Student: The target is the phosphohistidine phosphatase SixA from Psychrosphaera: MPIFLYVVRHGEAEAVEVNDEERQLTELGKQEANKTARWLNTQVSEFDTVVVSPYIRAQQTKEIILSQNKAANVITSSQFIPSGIASTAIDELLAYAQANNKTDQHILCVSHMPLVSYLIGELSGYTPIMATAAVAKLQINLEKWNGQLDTLISPEQILL

The starting design is a 63-residue minibinder: MTKDEVYDEMAKILKEEYGIDLDDSKSKSILKRAVKIYFEKYGDDFDYDDDDDDFNHFLFNFL

A model of the two together, with the target as the first chain:
């Protein structure tokens, strides 16, 4: 039974007014996140762990996703801010998978460019440019501490 | 601004103001690809207000 990681970039956000960490989703960004939430609901019955950047646009994206999806555990982590280090974020995600101690798991993270691209690249060897609210589904290999990209989809590709 | 000028200024700001260091070859490739995509979508010179507005739009579209 596989372990799946879903890497989500936050929805479109407004330009900086005061500081970057407080930028909020635009109305389009909320619509994007809703489409992504619906697609995730077709893939997963319940996320075992959700890890999200403390930045408001990521938190808002997570709230929209979880309005339509179940999660057993939700963690806010500064390792997932835009300047986060991919290897450190990967170690955190895979450590949560180990701690859950089950073979059929679904883990979600909500983060930012460029980090999401680095995460996917380091795990799978393929480094995509992530559109806002896009999701990459990876199959994780805990023994090798890596993964394989299964699906990459943007909200514009979601017809639900 | 040209694509090269946007790239250079973005790399500087990301490093100095946001702590995002793009010095390795994969990091530079990501930003170059993003600049290219942005210019294909929004790089029509005709309707831009000024360079600061265009640049900030790209910066926050990237972040």
């Amino acid at each position: 039974m596989p372990i799946f990681l879903y890497v989500v970039r936050h929805g479109e956000a407004e330009a900086v007014e005061v500081n970057d960490e407080e930028r909020q989703l635009t109305e389009l960004g909320k619509q994007e996140a809703n489409k992504t939430a619906r697609w995730l609901n077709t893939q997963v019955s319940e996320f075992d762990t959700v890890v999200v950047s403390p930045y408001i646009r990521a938190q808002q994206t997570k709230e929209i996703i979880l309005s339509q999806n179940k999660a057993a555990n939700v963690i806010t982590s500064s390792q997932f801010i835009p300047s986060g280090i991919a290897s450190t974020a990967i170690d955190e995600l895979l450590a949560y998978a180990q701690a859950n101690n089950k073979t059929d798991q679904h883990i979600l993270c909500v983060s930012h460019m460029p980090l999401v691209s680095y995460l996917i690249g380091e795990l799978s060897g393929y480094t995509p440019i992530m559109a806002t609210a896009a999701v990459a589904k990876l199959q994780i290999n805990l023994e090798k501490w890596n993964g394989q990209l299964d699906t990459l989809i943007s909200p514009e590709q979601i017809l639900l | 601004m040209t694509k090269d000028e946007v790239y250079d200024e973005m790399a500087k700001i990301l490093k100095e103001e946001y702590g995002i260091d793009l010095d390795d070859s994969k990091s530079k490739s990501i930003l170059k690809r993003a600049v290219k995509i942005y210019f294909e979508k929004y790089g029509d010179d005709f309707d831009y207000d000024d360079d600061d507005d265009d640049f900030n739009h790209f910066l926050f579209n990237f972040l």

All structures and binding effects here are predictions from modelled interfaces, not measurements.

What does the binder substitution Y18F do?

Tutor: Tyr18, in the binder's first helix, rests against target Asp20. The variant scores far below the starting design, and the model cannot place it reliably. Phenylalanine lacks only the hydroxyl, so that polar group may matter beside the aspartate or for the binder's own fold.

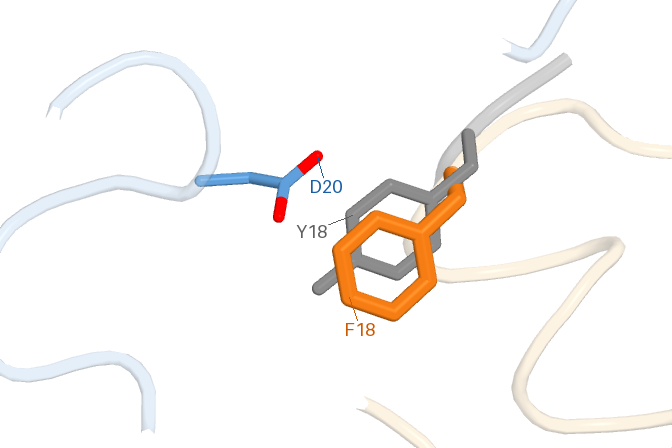
Y18F is shown near target Asp20, with the old side chain in gray, the new one in orange and the target in blue. Dashes in these pictures mark polar contacts in a single prediction; the text goes by what most predictions agree on, which may be fewer bonds.

Student: What about R33L?

Tutor: Binder Arg33, in the second helix, hydrogen-bonds to the backbone of target Thr127 and leans on Ile129. Predicted affinity decreases sharply, and no dependable bound arrangement emerges. Leucine's side chain cannot donate that hydrogen bond, which may explain the loss.

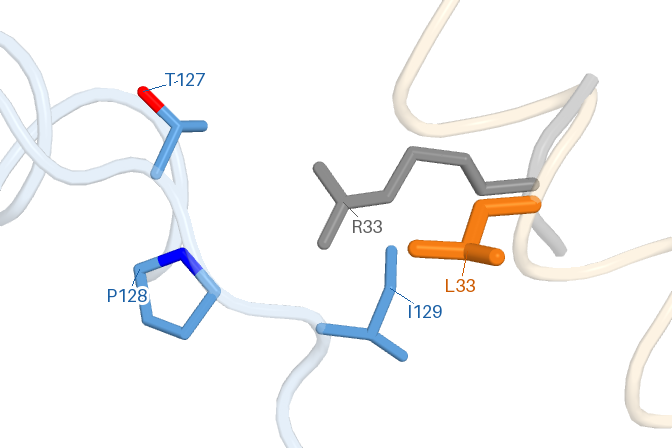
R33L is shown with target Thr127, Pro128 and Ile129.

Student: How does F62Y fare?

Tutor: Phe62, in the binder's third helix, lies against target Met113 and Pro114, while its backbone hydrogen-bonds to Arg9. Tyrosine is computed to be strongly unfavorable, leaving the binder's placement uncertain. The added hydroxyl probably fits poorly against this nonpolar patch.

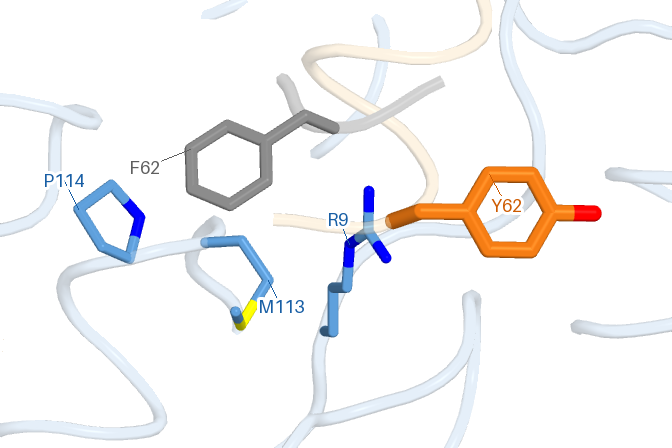
F62Y, overlaid on the earlier design's pose, is shown with target Arg9, Met113 and Pro114.

Student: And F60K?

Tutor: Binder Phe60, also in the third helix, touches target Ala15, Val16 and Arg23, and its backbone hydrogen-bonds to that arginine. The variant scores above the start and becomes the best design so far, so F60K carries forward. Lys60 keeps the backbone bond, contacts target Glu14 and Ala15, and forms a salt bridge with Glu12. Elsewhere, binder Ile30 gains contact with target Ser117. A positive charge likely suits this acidic loop better than an aromatic ring does.

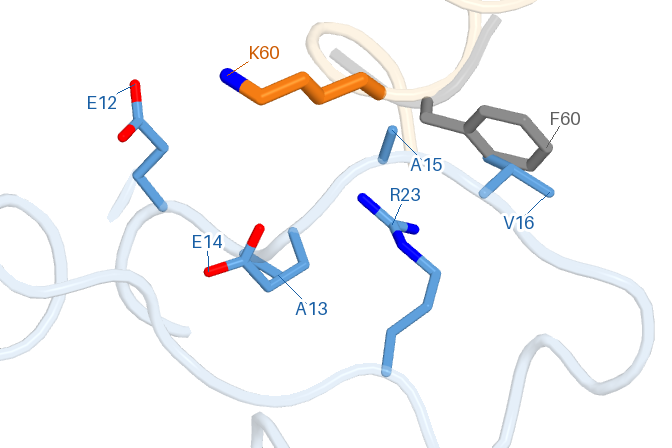
F60K is shown with target Glu12, Glu14, Ala15, Val16 and Arg23.

Student: With Lys60 in place, what does L63A do?

Tutor: Leu63 ends the binder chain, and its backbone hydrogen-bonds to target His10 and Arg57. By the model, the variant is much less likely to bind than the best design so far, and it has no trustworthy pose. Alanine has the same backbone atoms, so those bonds alone do not explain the result. Perhaps leucine's bulk helps position the terminus.

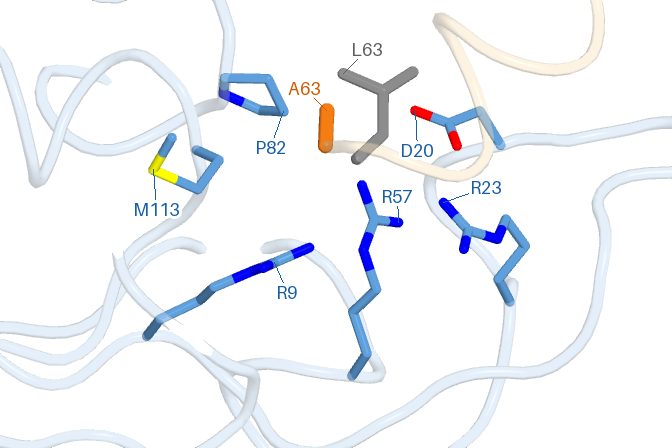
L63A is shown among target Arg9, Asp20, Arg23, Arg57, Pro82 and Met113.

Student: What happens with I20Q?

Tutor: Ile20 sits in a binder loop and nestles against target Pro82, Ser83 and Pro114. Predicted affinity decreases greatly, with no clear docking arrangement. Proline rings offer a largely nonpolar surface, which probably favors isoleucine's hydrocarbon over glutamine's polar amide.

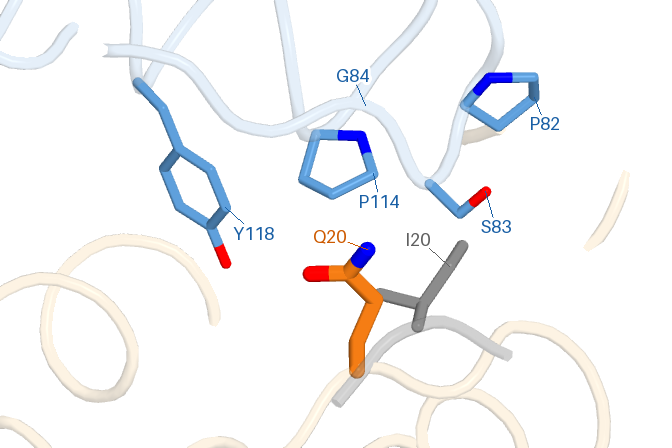
I20Q is shown with target Pro82, Ser83 and Pro114.

Student: How about I30L?

Tutor: From the second helix, binder Ile30 contacts target Ser117, Tyr118, Thr127 and Ile129. The variant scores about level with the best design so far, and Ile30 stays. Leu30 trades target Thr127 for Met113 and Pro114, and binder Phe62 picks up contact with Met113. The patch seems to accept either shape of an aliphatic side chain this size.

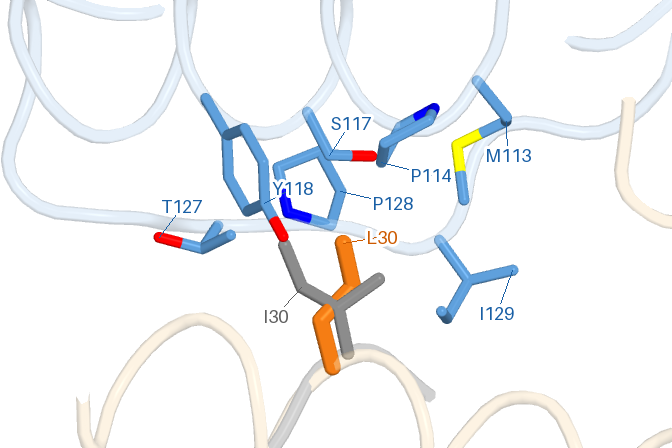
I30L is shown with target Met113, Pro114, Ser117, Tyr118, Thr127 and Ile129.

Student: What is the effect of L59V?

Tutor: Binder Leu59, in the third helix, only grazes target Arg23. Valine is computed to be highly unfavorable, and the complex becomes poorly defined. So faint a contact does not explain this. Valine branches close to the backbone and suits helices less well, so it might disturb the binder's final turn.

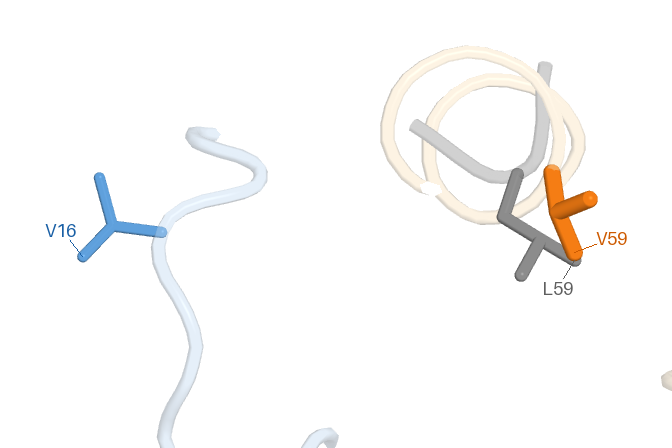
L59V is shown with target Val16.

Student: And L63V?

Tutor: Binder Leu63 has its backbone bonds to target His10 and Arg57. This variant scores far below the best design so far and cannot be placed with confidence. Like alanine, valine is nonpolar but shorter than leucine, suggesting that reach or shape matters here.

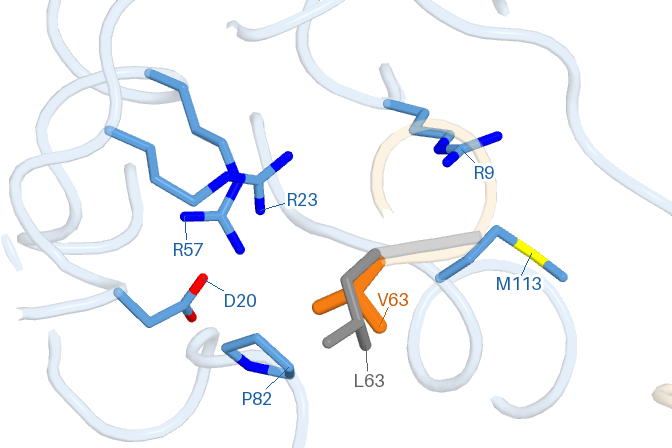
L63V is shown among target Arg9, Arg23, Arg57, Pro82 and Met113.

Student: What does R33I do?

Tutor: Binder Arg33 bonds to the target's Thr127 backbone and touches Ile129. With isoleucine, binding is far less likely by the model, which finds no convincing pose. As with leucine, a hydrophobic side chain apparently cannot replace arginine's long reach and polar tip.

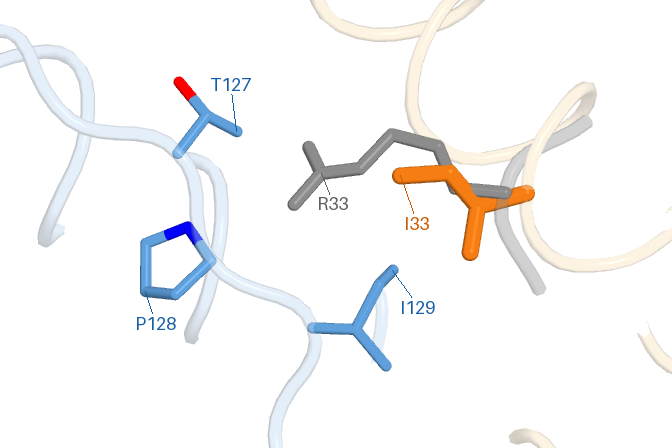
R33I is shown beside target Thr127, Pro128 and Ile129.

Student: How does I30F compare?

Tutor: Binder Ile30 sits against target Ser117, Tyr118, Thr127 and Ile129. Predicted affinity decreases steeply. Phe30 keeps target Tyr118 and Ile129 and reaches Met113 and Pro114, but loses Ser117 and Thr127, while binder Phe62 gains Met113. The tolerated leucine made nearly the same contacts, apart from keeping Ser117, so contacts explain little. The rigid ring may simply be too bulky.

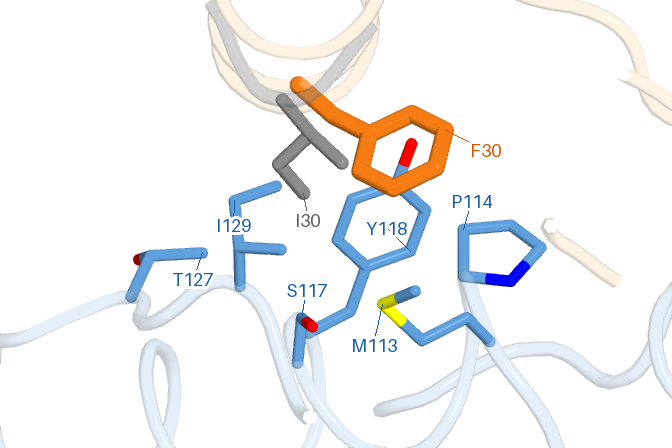
I30F is shown with target Met113, Pro114, Ser117, Tyr118, Thr127 and Ile129.

Student: What about K26N?

Tutor: Lys26, in the binder's second helix, just brushes target Tyr118 and Glu122. The variant scores below the best design so far. Asn26 touches target Thr127 and hydrogen-bonds to it, so the new contacts do not account for the decline. Asparagine's low helix preference, or the loss of a positive charge near Glu122, could outweigh the bond.

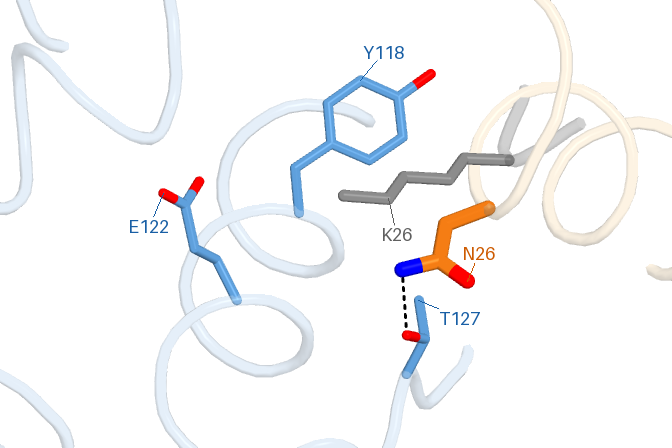
K26N is shown with target Tyr118, Glu122 and Thr127.

Student: And R33T?

Tutor: Binder Arg33 reaches target Ile129 and the backbone of Thr127. Threonine is computed to be very unfavorable and yields no reliable complex. It can donate a hydrogen bond but is probably too short to make this one, so polarity alone seems insufficient.

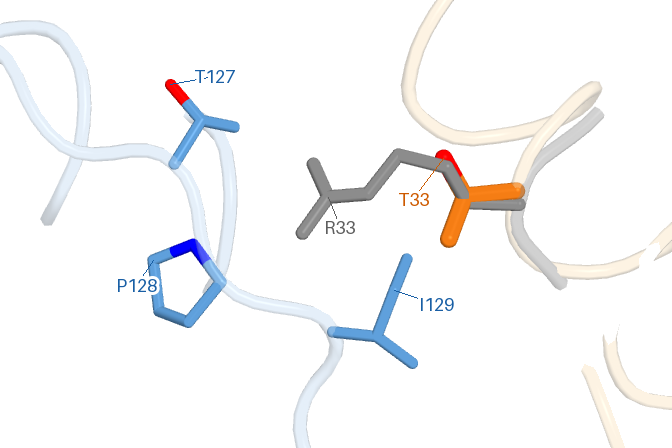
R33T is shown near target Thr127, Pro128 and Ile129.

Student: What happens with L63D?

Tutor: Binder Leu63 meets target His10 and Arg57 through its backbone. Predicted affinity decreases markedly, and the binding mode is unresolved. Although aspartate might seem suited to the target's nearby arginines, it fares poorly, as alanine and valine do. Their shared problem is plausibly the loss of leucine's size and shape.

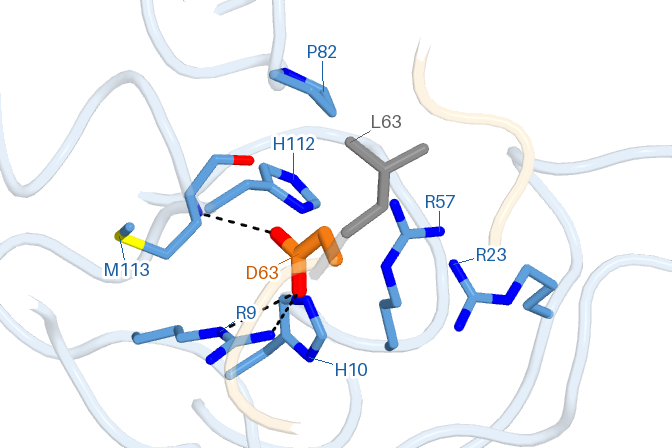
L63D is shown among target Arg9, His10, Arg23, Arg57 and His112.

Student: How does F62W fare?

Tutor: In the best design so far, binder Phe62 touches target Pro114 and makes its backbone bond to Arg9. The variant scores far below that design, with no well-defined placement. Tryptophan and tyrosine both add bulk and a polar group, and either feature could unsettle this site.

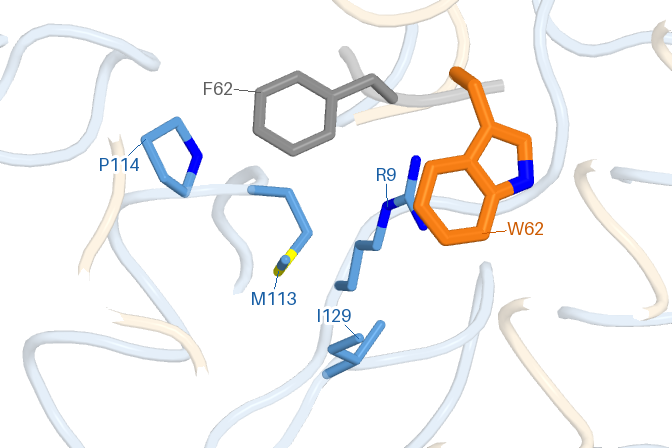
F62W is shown with target Arg9, Met113, Pro114 and Ile129.

Student: What about S27Q?

Tutor: Binder Ser27, in the second helix, hydrogen-bonds to target Tyr118. Predicted affinity increases, and S27Q joins F60K in the best design so far. Gln27 lies against Tyr118 without that hydrogen bond. Its longer side chain may cover the ring better, and glutamine generally favors helices more than serine does.

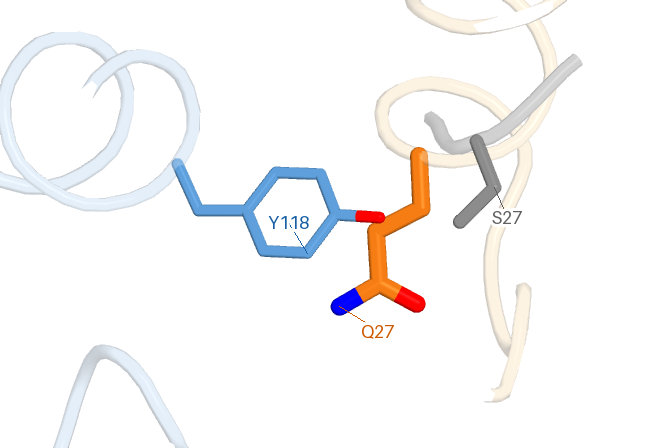
S27Q is shown beside target Tyr118.

Student: With Gln27 present, what does F62W do?

Tutor: Binder Phe62 still contacts target Pro114 and bonds through its backbone to Arg9. The model again makes the tryptophan variant much less likely to bind and cannot settle on a pose. The change at binder position 27 apparently does nothing to relax the requirements here.

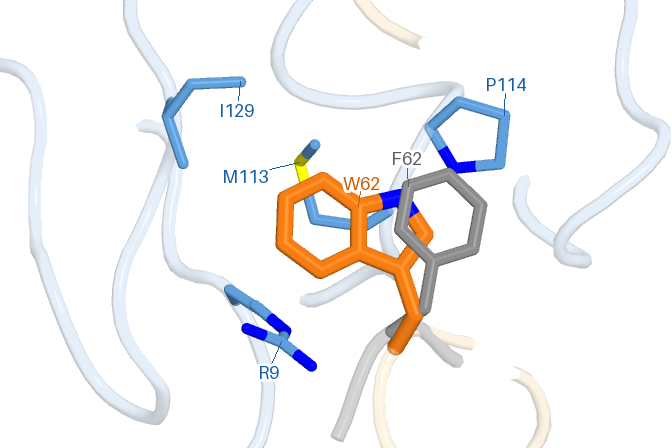
F62W is shown near target Arg9, Met113, Pro114 and Ile129.

Student: And K26M?

Tutor: At this stage, binder Lys26 makes no consistent contact with the target. Methionine is computed to be favorable, so K26M carries forward with S27Q and F60K. Met26 settles against target Tyr118, Gly121 and Thr127, while the backbone of binder Leu63 swaps its bond to target Arg57 for one to Arg23. A flexible, nonpolar side chain likely suits the surface left open beside the tyrosine by Gly121, which has no side chain.

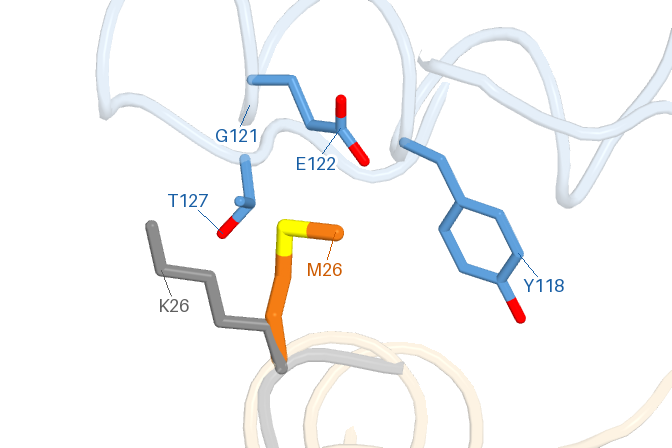
K26M is shown with target Tyr118, Gly121, Glu122 and Thr127.

Student: What is the effect of M26H?

Tutor: Binder Met26 spans target Tyr118, Gly121 and Thr127. The variant scores far below the best design so far, so methionine stays. His26 holds no lasting contact with the target. Its rigid, polar ring presumably cannot follow this surface as methionine does.

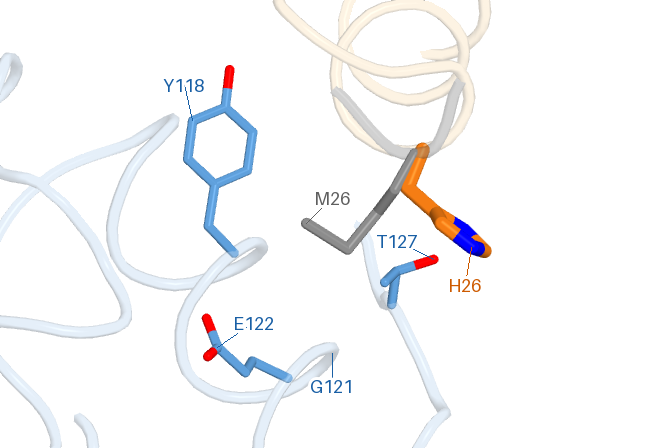
M26H is shown with target Tyr118, Gly121, Glu122 and Thr127.

Student: Which design comes out best overall?

Tutor: The one combining K26M, S27Q and F60K scores far above the start, and its interface is predicted with confidence. Its sequence is: MTKDEVYDEMAKILKEEYGIDLDDSMQKSILKRAVKIYFEKYGDDFDYDDDDDDFNHFLKNFL

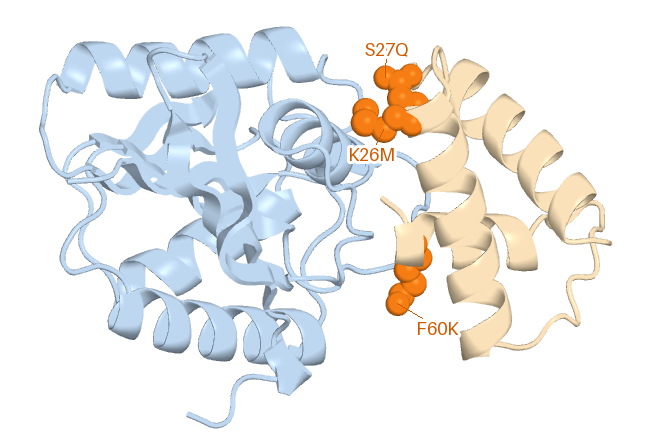
The whole final complex is shown with the target in pale blue, the binder in pale orange and the side chains changed by K26M, S27Q and F60K as orange spheres.

Student: What does this target want from a binder?

Tutor: The predictions favor a helix that covers target Tyr118 and the loop from Thr127 to Ile129. On the binder, that means flexible, nonpolar methionine at 26, glutamine at 27, a medium aliphatic residue such as isoleucine or leucine at 30, and arginine at 33 to hydrogen-bond to target Thr127. Binder Ile37 also touches target Ile129, though no variant tests it.

At the binder's C-terminus, they favor lysine at 60 facing target Glu12, phenylalanine at 62 against Met113 and Pro114, and leucines at 59 and 63. These may help hold the binder's backbone from 60 to 63 where it can hydrogen-bond to target Arg9, His10 and Arg23. Binder Tyr18 beside target Asp20 and binder Ile20 against the target's prolines complete the interface.

The predictions argue against shortening binder Arg33, Leu59 or Leu63, enlarging Ile30 or Phe62, removing the Tyr18 hydroxyl, or putting polar residues at 20 or 26. Fit appears to matter more than simply adding hydrogen bonds: Asn26 gains one as predicted affinity decreases, while Gln27 gives one up as it increases.